The target is deoxyuridine 5'-triphosphate nucleotidohydrolase.

Target sequence: MKLLVEKTNEKAIIPFQAHEGDAGMDLFSVEEITLKPMERKLIHTGIKIQLPKDTEAQIRPRSGLALKHGITVLNTPGTIDEGYRGEIGIILINLGSEEFKVEEGMKIAQMVIKPTLTLKVEEVVELTETTRGENGFGSTGV

Starting binder: GNSPEFQRLVEELKQMSKAELRKELRKAIKLLRSMMATFAKLREDYEGNPNPSEADRAKFRQYAHAFYANEAEMEDYIQIIRELLAQ

Co-folded model of the target and the binder:
């Protein structure tokens, strides 16, 4: 199973998994752009992808940008459908109080490839009983 | 808080001296406060519109979702620093 990647910009960096078993791959900027507080801007990655059959891609923020600079991704959970062939763009927002400079080649988001399920949705009058009943996840967490 | 990147940042914290941890804590708290102030301005602007369009409401929900997710992760990070300082 392969993720196919096409560069649309010579400066583009091909995504890769930095650590074996990591769910996500880093996405990189092909441009230099400054985000003022409260600004949101589309950042170009310079890549297009072809997903494997029965998969989707989800765009997620990088914890380092979020925790250190207040920079997060507005298009989360940004879903890239299997058939999408446009350039991957990342909408970043600056929730901090200082300017942040996105630099060329900077890691700006993560992309996670997940399997999709094709389901028929059926309405029923009443669900079947289980040993757990209505006492499933009664508290927050997991 | 459970992403591999978040966990690697936590491992970096564990390698810090207490002086370094206190500096990191001050930075993190300052950033959290600035993020709260930024969101407060965005919320004030939204609430100042007596008749928001569906586009206005959708935009605010997107901003709020991003803010609350980031705030939650920041609070986890700060708590971990405080626990390390208490050891």
């Amino acid at each position: 199973m392969k993720l196919l990647v096409e560069k649309t910009n010579e400066k583009a960096i091909i995504p890769f998994q930095a650590h074996e078993g990591d769910a996500g791959m880093d996405l990189f900027s092909v441009e230099e752009i400054t985000l003022k507080p409260m600004e949101r801007k589309l950042i170009h990655t310079g890549i297009k992808i072809q997903l494997p059959k029965d998969t989707e891609a989800q765009i997620r923020p990088r914890s380092g940008l979020a925790l250190k600079h207040g920079i997060t991704v507005l298009n989360t959970p940004g879903t890239i459908d299997e058939g999408y062939r446009g350039e991957i763009g990342i909408i970043l927002i600056n929730l901090g109080s200082e300017e942040f400079k996105v630099e060329e080649g900077m890691k700006i988001a993560q992309m996670v490839i997940k399997p999709t399920l094709t389901l028929k949705v059926e309405e029923v009058v009443e669900l079947t009983e289980t040993t757990r009943g209505e006492n499933g996840f009664g508290s927050t967490g997991v | 808080g459970n992403s591999p990147e978040f966990q690697r940042l936590v491992e970096e914290l564990k390698q810090m001296s207490k002086a370094e941890l206190r500096k990191e804590l001050r930075k993190a708290i300052k950033l959290l406060r600035s993020m709260m102030a930024t969101f407060a301005k965005l919320r004030e602007d939204y609430e100042g519109n007596p008749n928001p369009s569906e586009a206005d409401r959708a935009k605010f929900r997107q901003y709020a979702h991003a803010f609350y997710a980031n705030e939650a992760e920041m609070e986890d990070y700060i708590q971990i620093i405080r626990e390390l300082l208490a050891q």

Every structure and binding effect described here is computed, and none has been measured.

Would E5H hurt the binder's grip on the target? Yes, it is predicted to weaken binding. In helix 1, E5 forms a salt bridge with target R62 and hydrogen bonds to the backbone of target S63 and G64. Histidine keeps the G64 bond but loses the others, and binder E24 loses its salt bridge to target K68. The starting binder remains the working design.

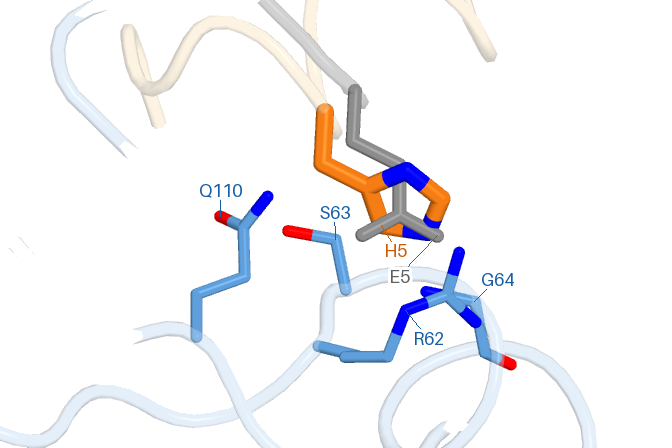
E5H beside target R62, S63 and G64, with the old side chain gray, the new one orange and target residues blue. Each close-up shows one of several predicted models, with close polar atoms joined by dashes; the description keeps to bonds found in a majority of the models.

Does the R8T+T38F candidate hold on as well as before? Yes, about as well in the prediction, so neither swap is kept. In helix 1, threonine gives up R8's contact with target H19 and salt bridge to target D22. In helix 2, phenylalanine trades a hydrogen bond to the target's L95 backbone for packing against its I93. Gains and losses may cancel.

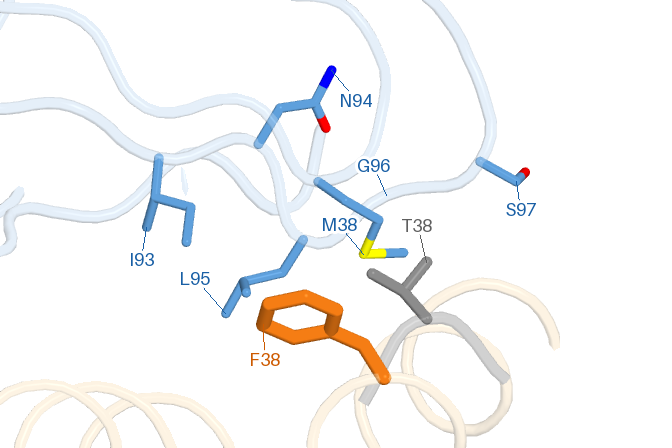
T38F near target M38, I93 and L95.

Does T38S+A66K make the binder stickier? No, it is predicted to be less sticky. Serine loses threonine's packing and hydrogen bond with target L95. In helix 3, where alanine only grazes the target, lysine lies against target T72 and L74 and hydrogen bonds to V73 and T76. Added contacts do not ensure a gain, though either swap could be responsible.

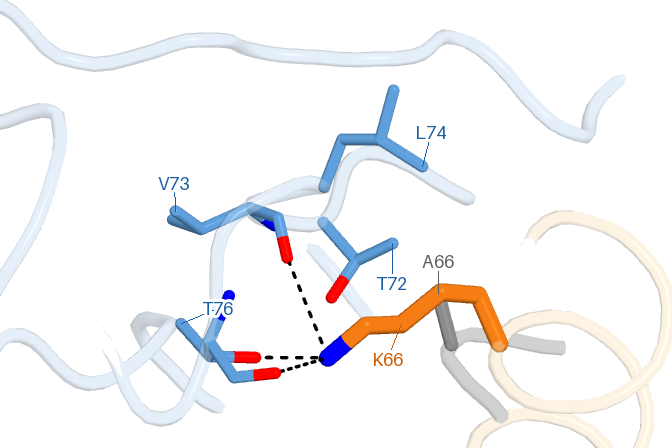
A66K near target T72, V73, L74 and T76.

Is E73K tolerated without loss of affinity? No, predicted affinity falls sharply. In helix 3, E73 hydrogen bonds to target S63 and rests against target L67. Lysine reverses the charge and cannot accept that bond, a plausible cause, but the modelled pose is too uncertain to show its contacts.

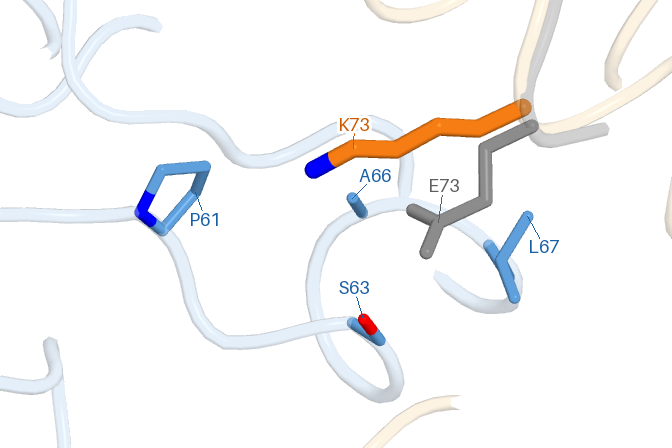
E73K near target S63 and L67.

Would E5S hurt the binder's grip? No, predicted binding holds steady, and E5 stays. As with histidine, the salt bridges to target R62 and K68 disappear, so those losses alone seem not to explain the histidine result. Serine hydrogen bonds to both the backbone and side chain of target S63, and binder F6 gains contact there, which may compensate.

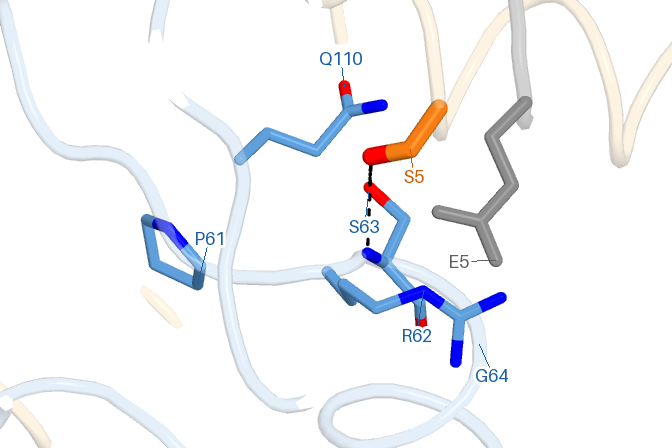
E5S near target R62, S63 and G64.

Does Q62E+N70V hold on as well as the working design? Yes, and it is predicted to hold better, so both helix 3 swaps are carried forward. Q62 lies against target L74, whereas glutamate forms a salt bridge with target R40, and binder K59 no longer sits near that like charge. Valine extends N70's contact with target A66 to T72 and L95. Charge pairing and nonpolar packing could both help, but their effects are not separated.

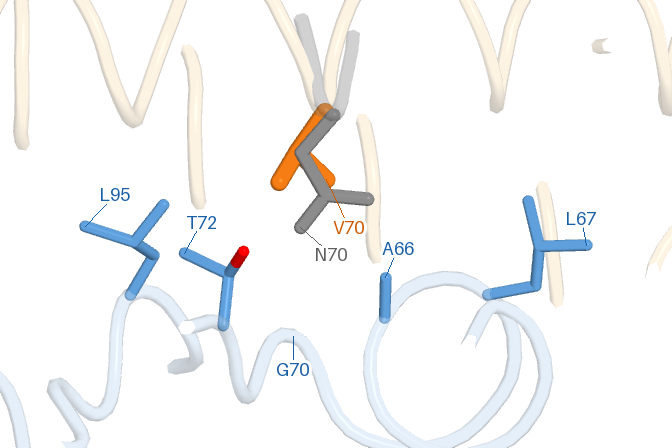
N70V near target A66, T72 and L95.

Does E73G make the binder stickier? No, less sticky, according to the prediction. Glycine loses the hydrogen bond to target S63 and scarcely reaches target L67, while binder S3 and E5 also lose hydrogen bonds nearby. Since no positive charge is introduced, the glutamate itself appears to matter, although glycine may also loosen the helix.

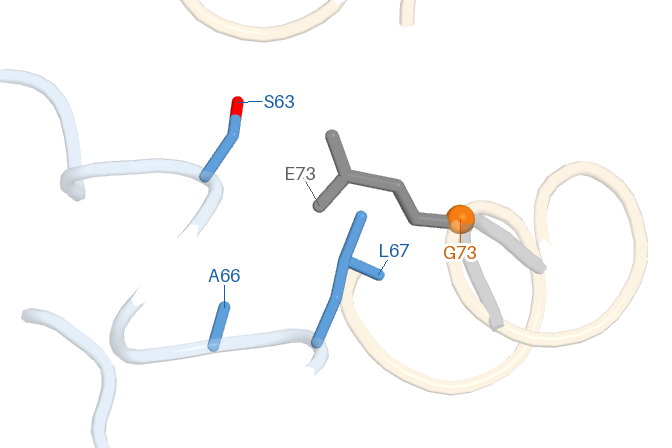
E73G near target S63, A66 and L67.

Is K23A tolerated without loss of affinity? Yes, predicted affinity is essentially unchanged, and the swap is not kept. Neither lysine nor alanine at this helix 2 position makes lasting contact with the target, which probably explains the indifference.

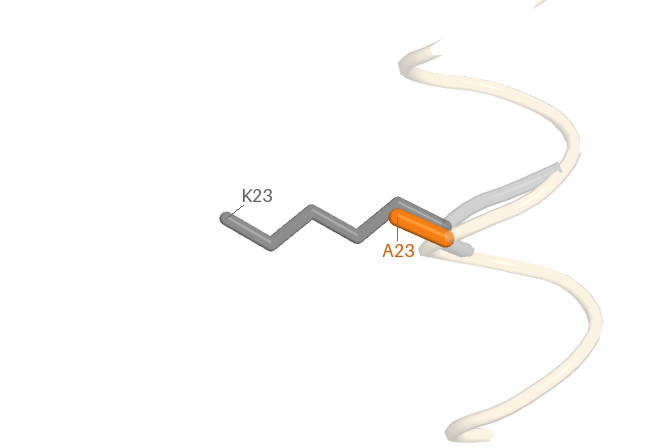
K23A, with no target residue close enough to be drawn.

Would T38N hurt the binder's grip? No, it is predicted to improve it, and it joins the working design. Threonine by now contacts only target M38. Asparagine keeps that contact and hydrogen bonds to target S97 and the backbone of L95 and G96. Its amide, both donor and acceptor, seems well matched to this loop. Binder L42 also gains contact with target M38, and binder E62 bonds to target N75.

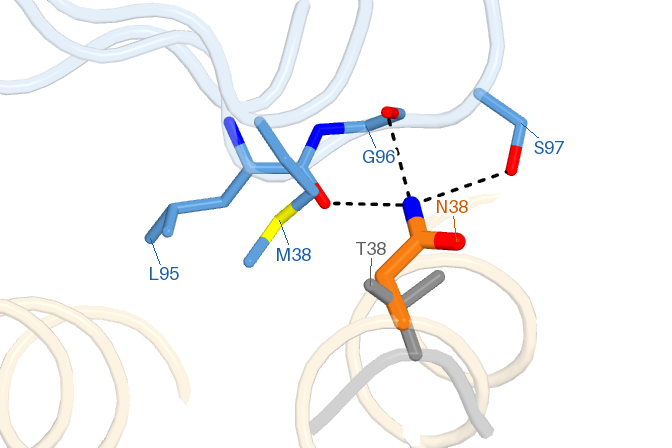
T38N near target M38, L95, G96 and S97.

Does the M74F candidate hold on as well as before? Yes, about equally in the prediction, so M74 stays. Methionine in helix 3 lies against target L67, and phenylalanine touches target A66 too. Either nonpolar side chain seems adequate here.

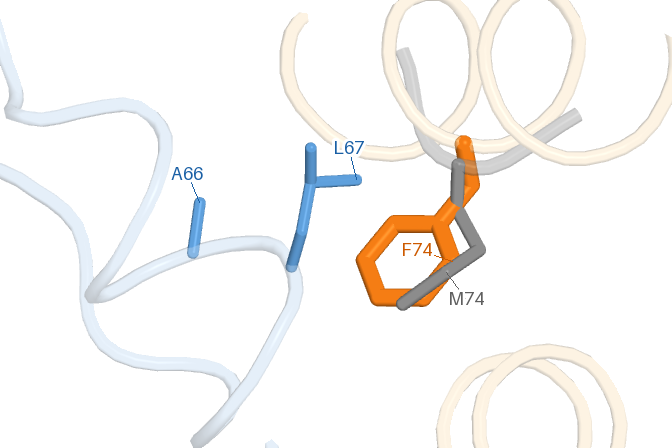
M74F near target A66 and L67.

Does S34T+F67R make the binder stickier? No, it is predicted to be less sticky. Threonine in helix 2 firms up serine's faint contact with target G96 and S97, and arginine in helix 3 presses on target L95, which phenylalanine only brushes. However, binder N38 loses its bond to target S97, and E62 leaves target N75. Crowding the loop or placing a charge against leucine might be the cost.

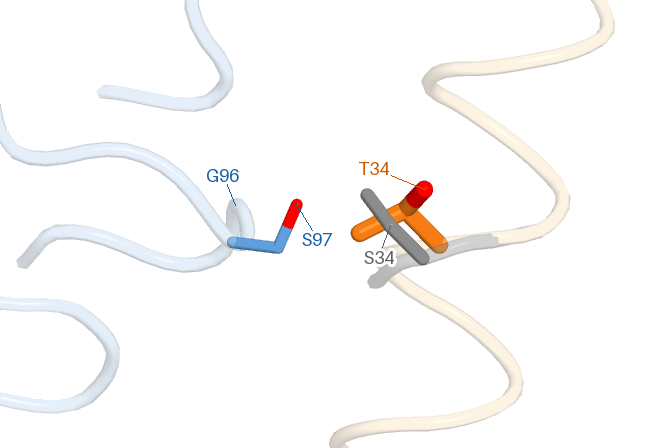
S34T near target G96 and S97.

Is L31F+E73A tolerated without loss of affinity? No, the predicted loss is large. In helix 2, phenylalanine keeps leucine's contacts with target K68, H69 and G70 and adds G96. Alanine, like glycine, loses the bond to target S63 and most contact with L67. That fits the other losses at binder position 73, though L31F may contribute.

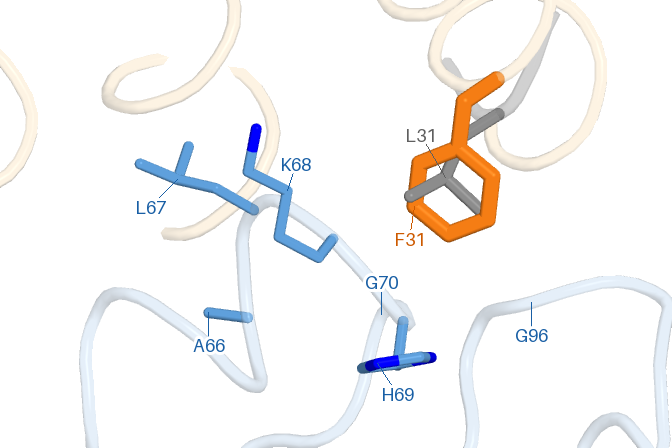
L31F near target K68, H69, G70 and G96.

Would H65K+F67H hurt the binder's grip? No, binding is expected to hold steady, and neither helix 3 swap is kept. Lysine loses H65's contact with target T76, while histidine at 67 only skims target L95, as phenylalanine does. Binder E62 again leaves target N75, suggesting that contact is dispensable.

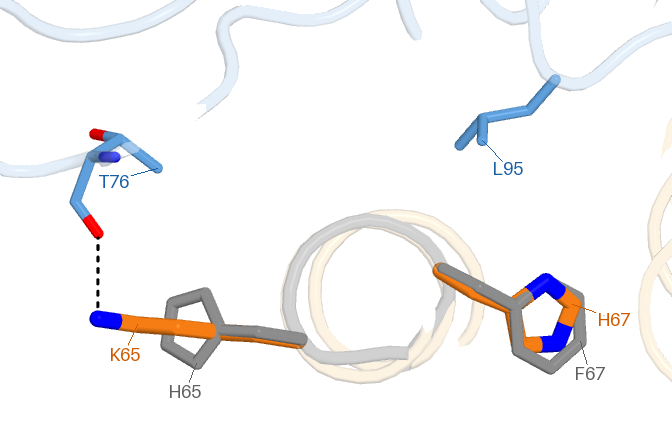
H65K+F67H near target T76 and L95.

Does L9M+L42Y hold on as well as the working design? Yes, just as well in the prediction, so both leucines stay. Methionine in helix 1 extends L9's contact with target S63 to G64, L67 and K68. Tyrosine in helix 2 rests on target M38, as leucine does. The broader contact brings no evident net gain.

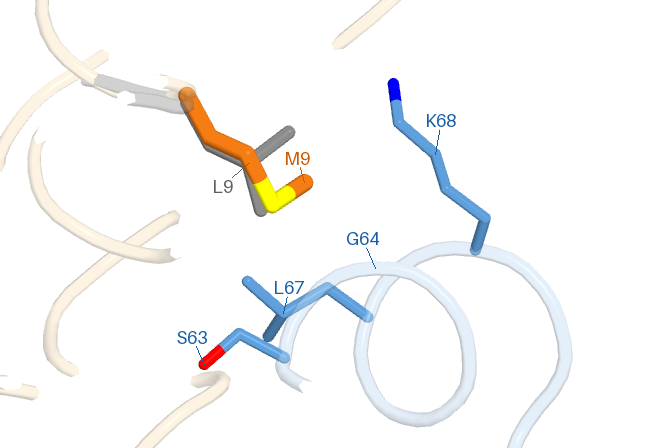
L9M near target S63, G64, L67 and K68.

Does M35F+N38M make the binder stickier? No, it is predicted to be far less sticky. Phenylalanine in helix 2 keeps M35's contact with target L95. Methionine at 38 touches target M38 and S97 but loses asparagine's hydrogen bonds, a likely cost. Binder L31 also parts from target G70, and V70 from target L95, so the larger side chains may disturb the fit.

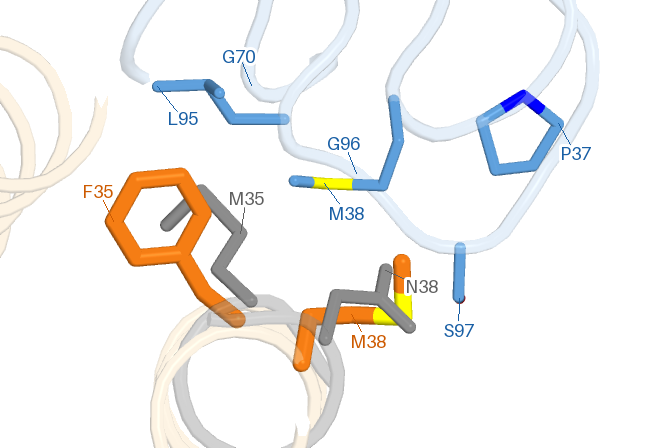
M35F+N38M near target M38, G70, L95, G96 and S97.

Is M35Y tolerated without loss of affinity? No, predicted affinity drops. Tyrosine leaves target L95 to lie against G70 and G96, hydrogen bonding to the G70 backbone. Binder L31 loses contact with target H69 and G70, and N38 with target M38. As with phenylalanine, a rigid ring here may displace its neighbors.

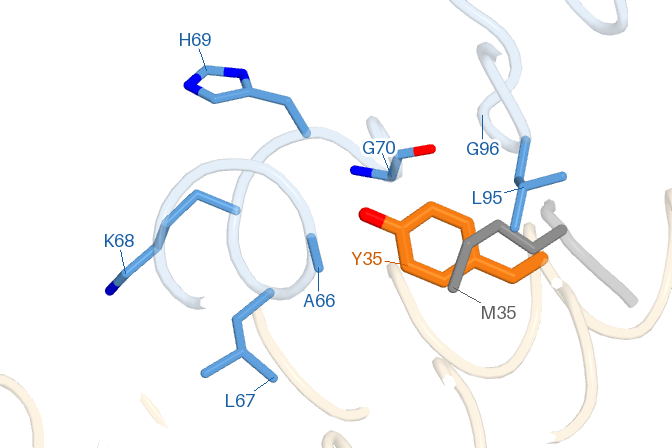
M35Y near target H69, G70, L95 and G96.

The best design overall carries T38N+Q62E+N70V. It is predicted to bind far better than the starting binder, with a confidently modelled interface.

Final binder: GNSPEFQRLVEELKQMSKAELRKELRKAIKLLRSMMANFAKLREDYEGNPNPSEADRAKFREYAHAFYAVEAEMEDYIQIIRELLAQ

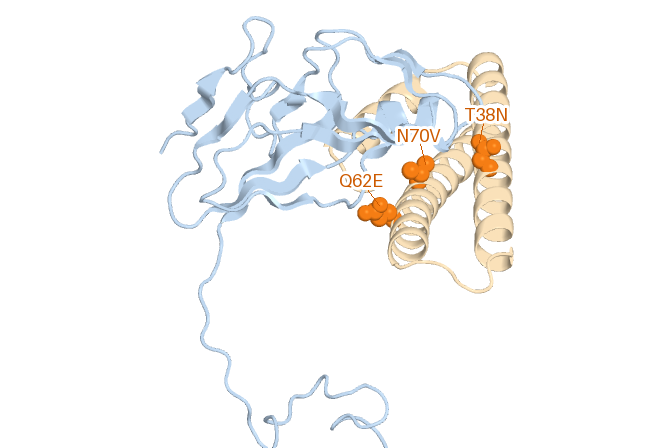
The final complex, with the target pale blue, the binder pale orange and the side chains that differ from the start as orange spheres.

What does this target want from a binder? The predictions favor glutamate at binder position 73, bonding to target S63, and asparagine at 38, bonding to the target's L95–S97 loop. They favor glutamate at 62 opposite target R40 together with valine at 70 against target A66, T72 and L95. Binder F6, M74 and Y77 cover target L67, while L31 and flexible M35 pack on target K68–G70 and L95, respectively. At binder position 5, glutamate or serine serves, each bonding to the target's S63 backbone.

The predictions disfavor lysine or very small residues at binder position 73, histidine at 5 and aromatic rings at 35. T38S+A66K, S34T+F67R and M35F+N38M are unfavorable as pairs. Extra bulk or contact alone earns little, and the favored designs match the target's charges and hydrogen-bonding groups while preserving the packing around them.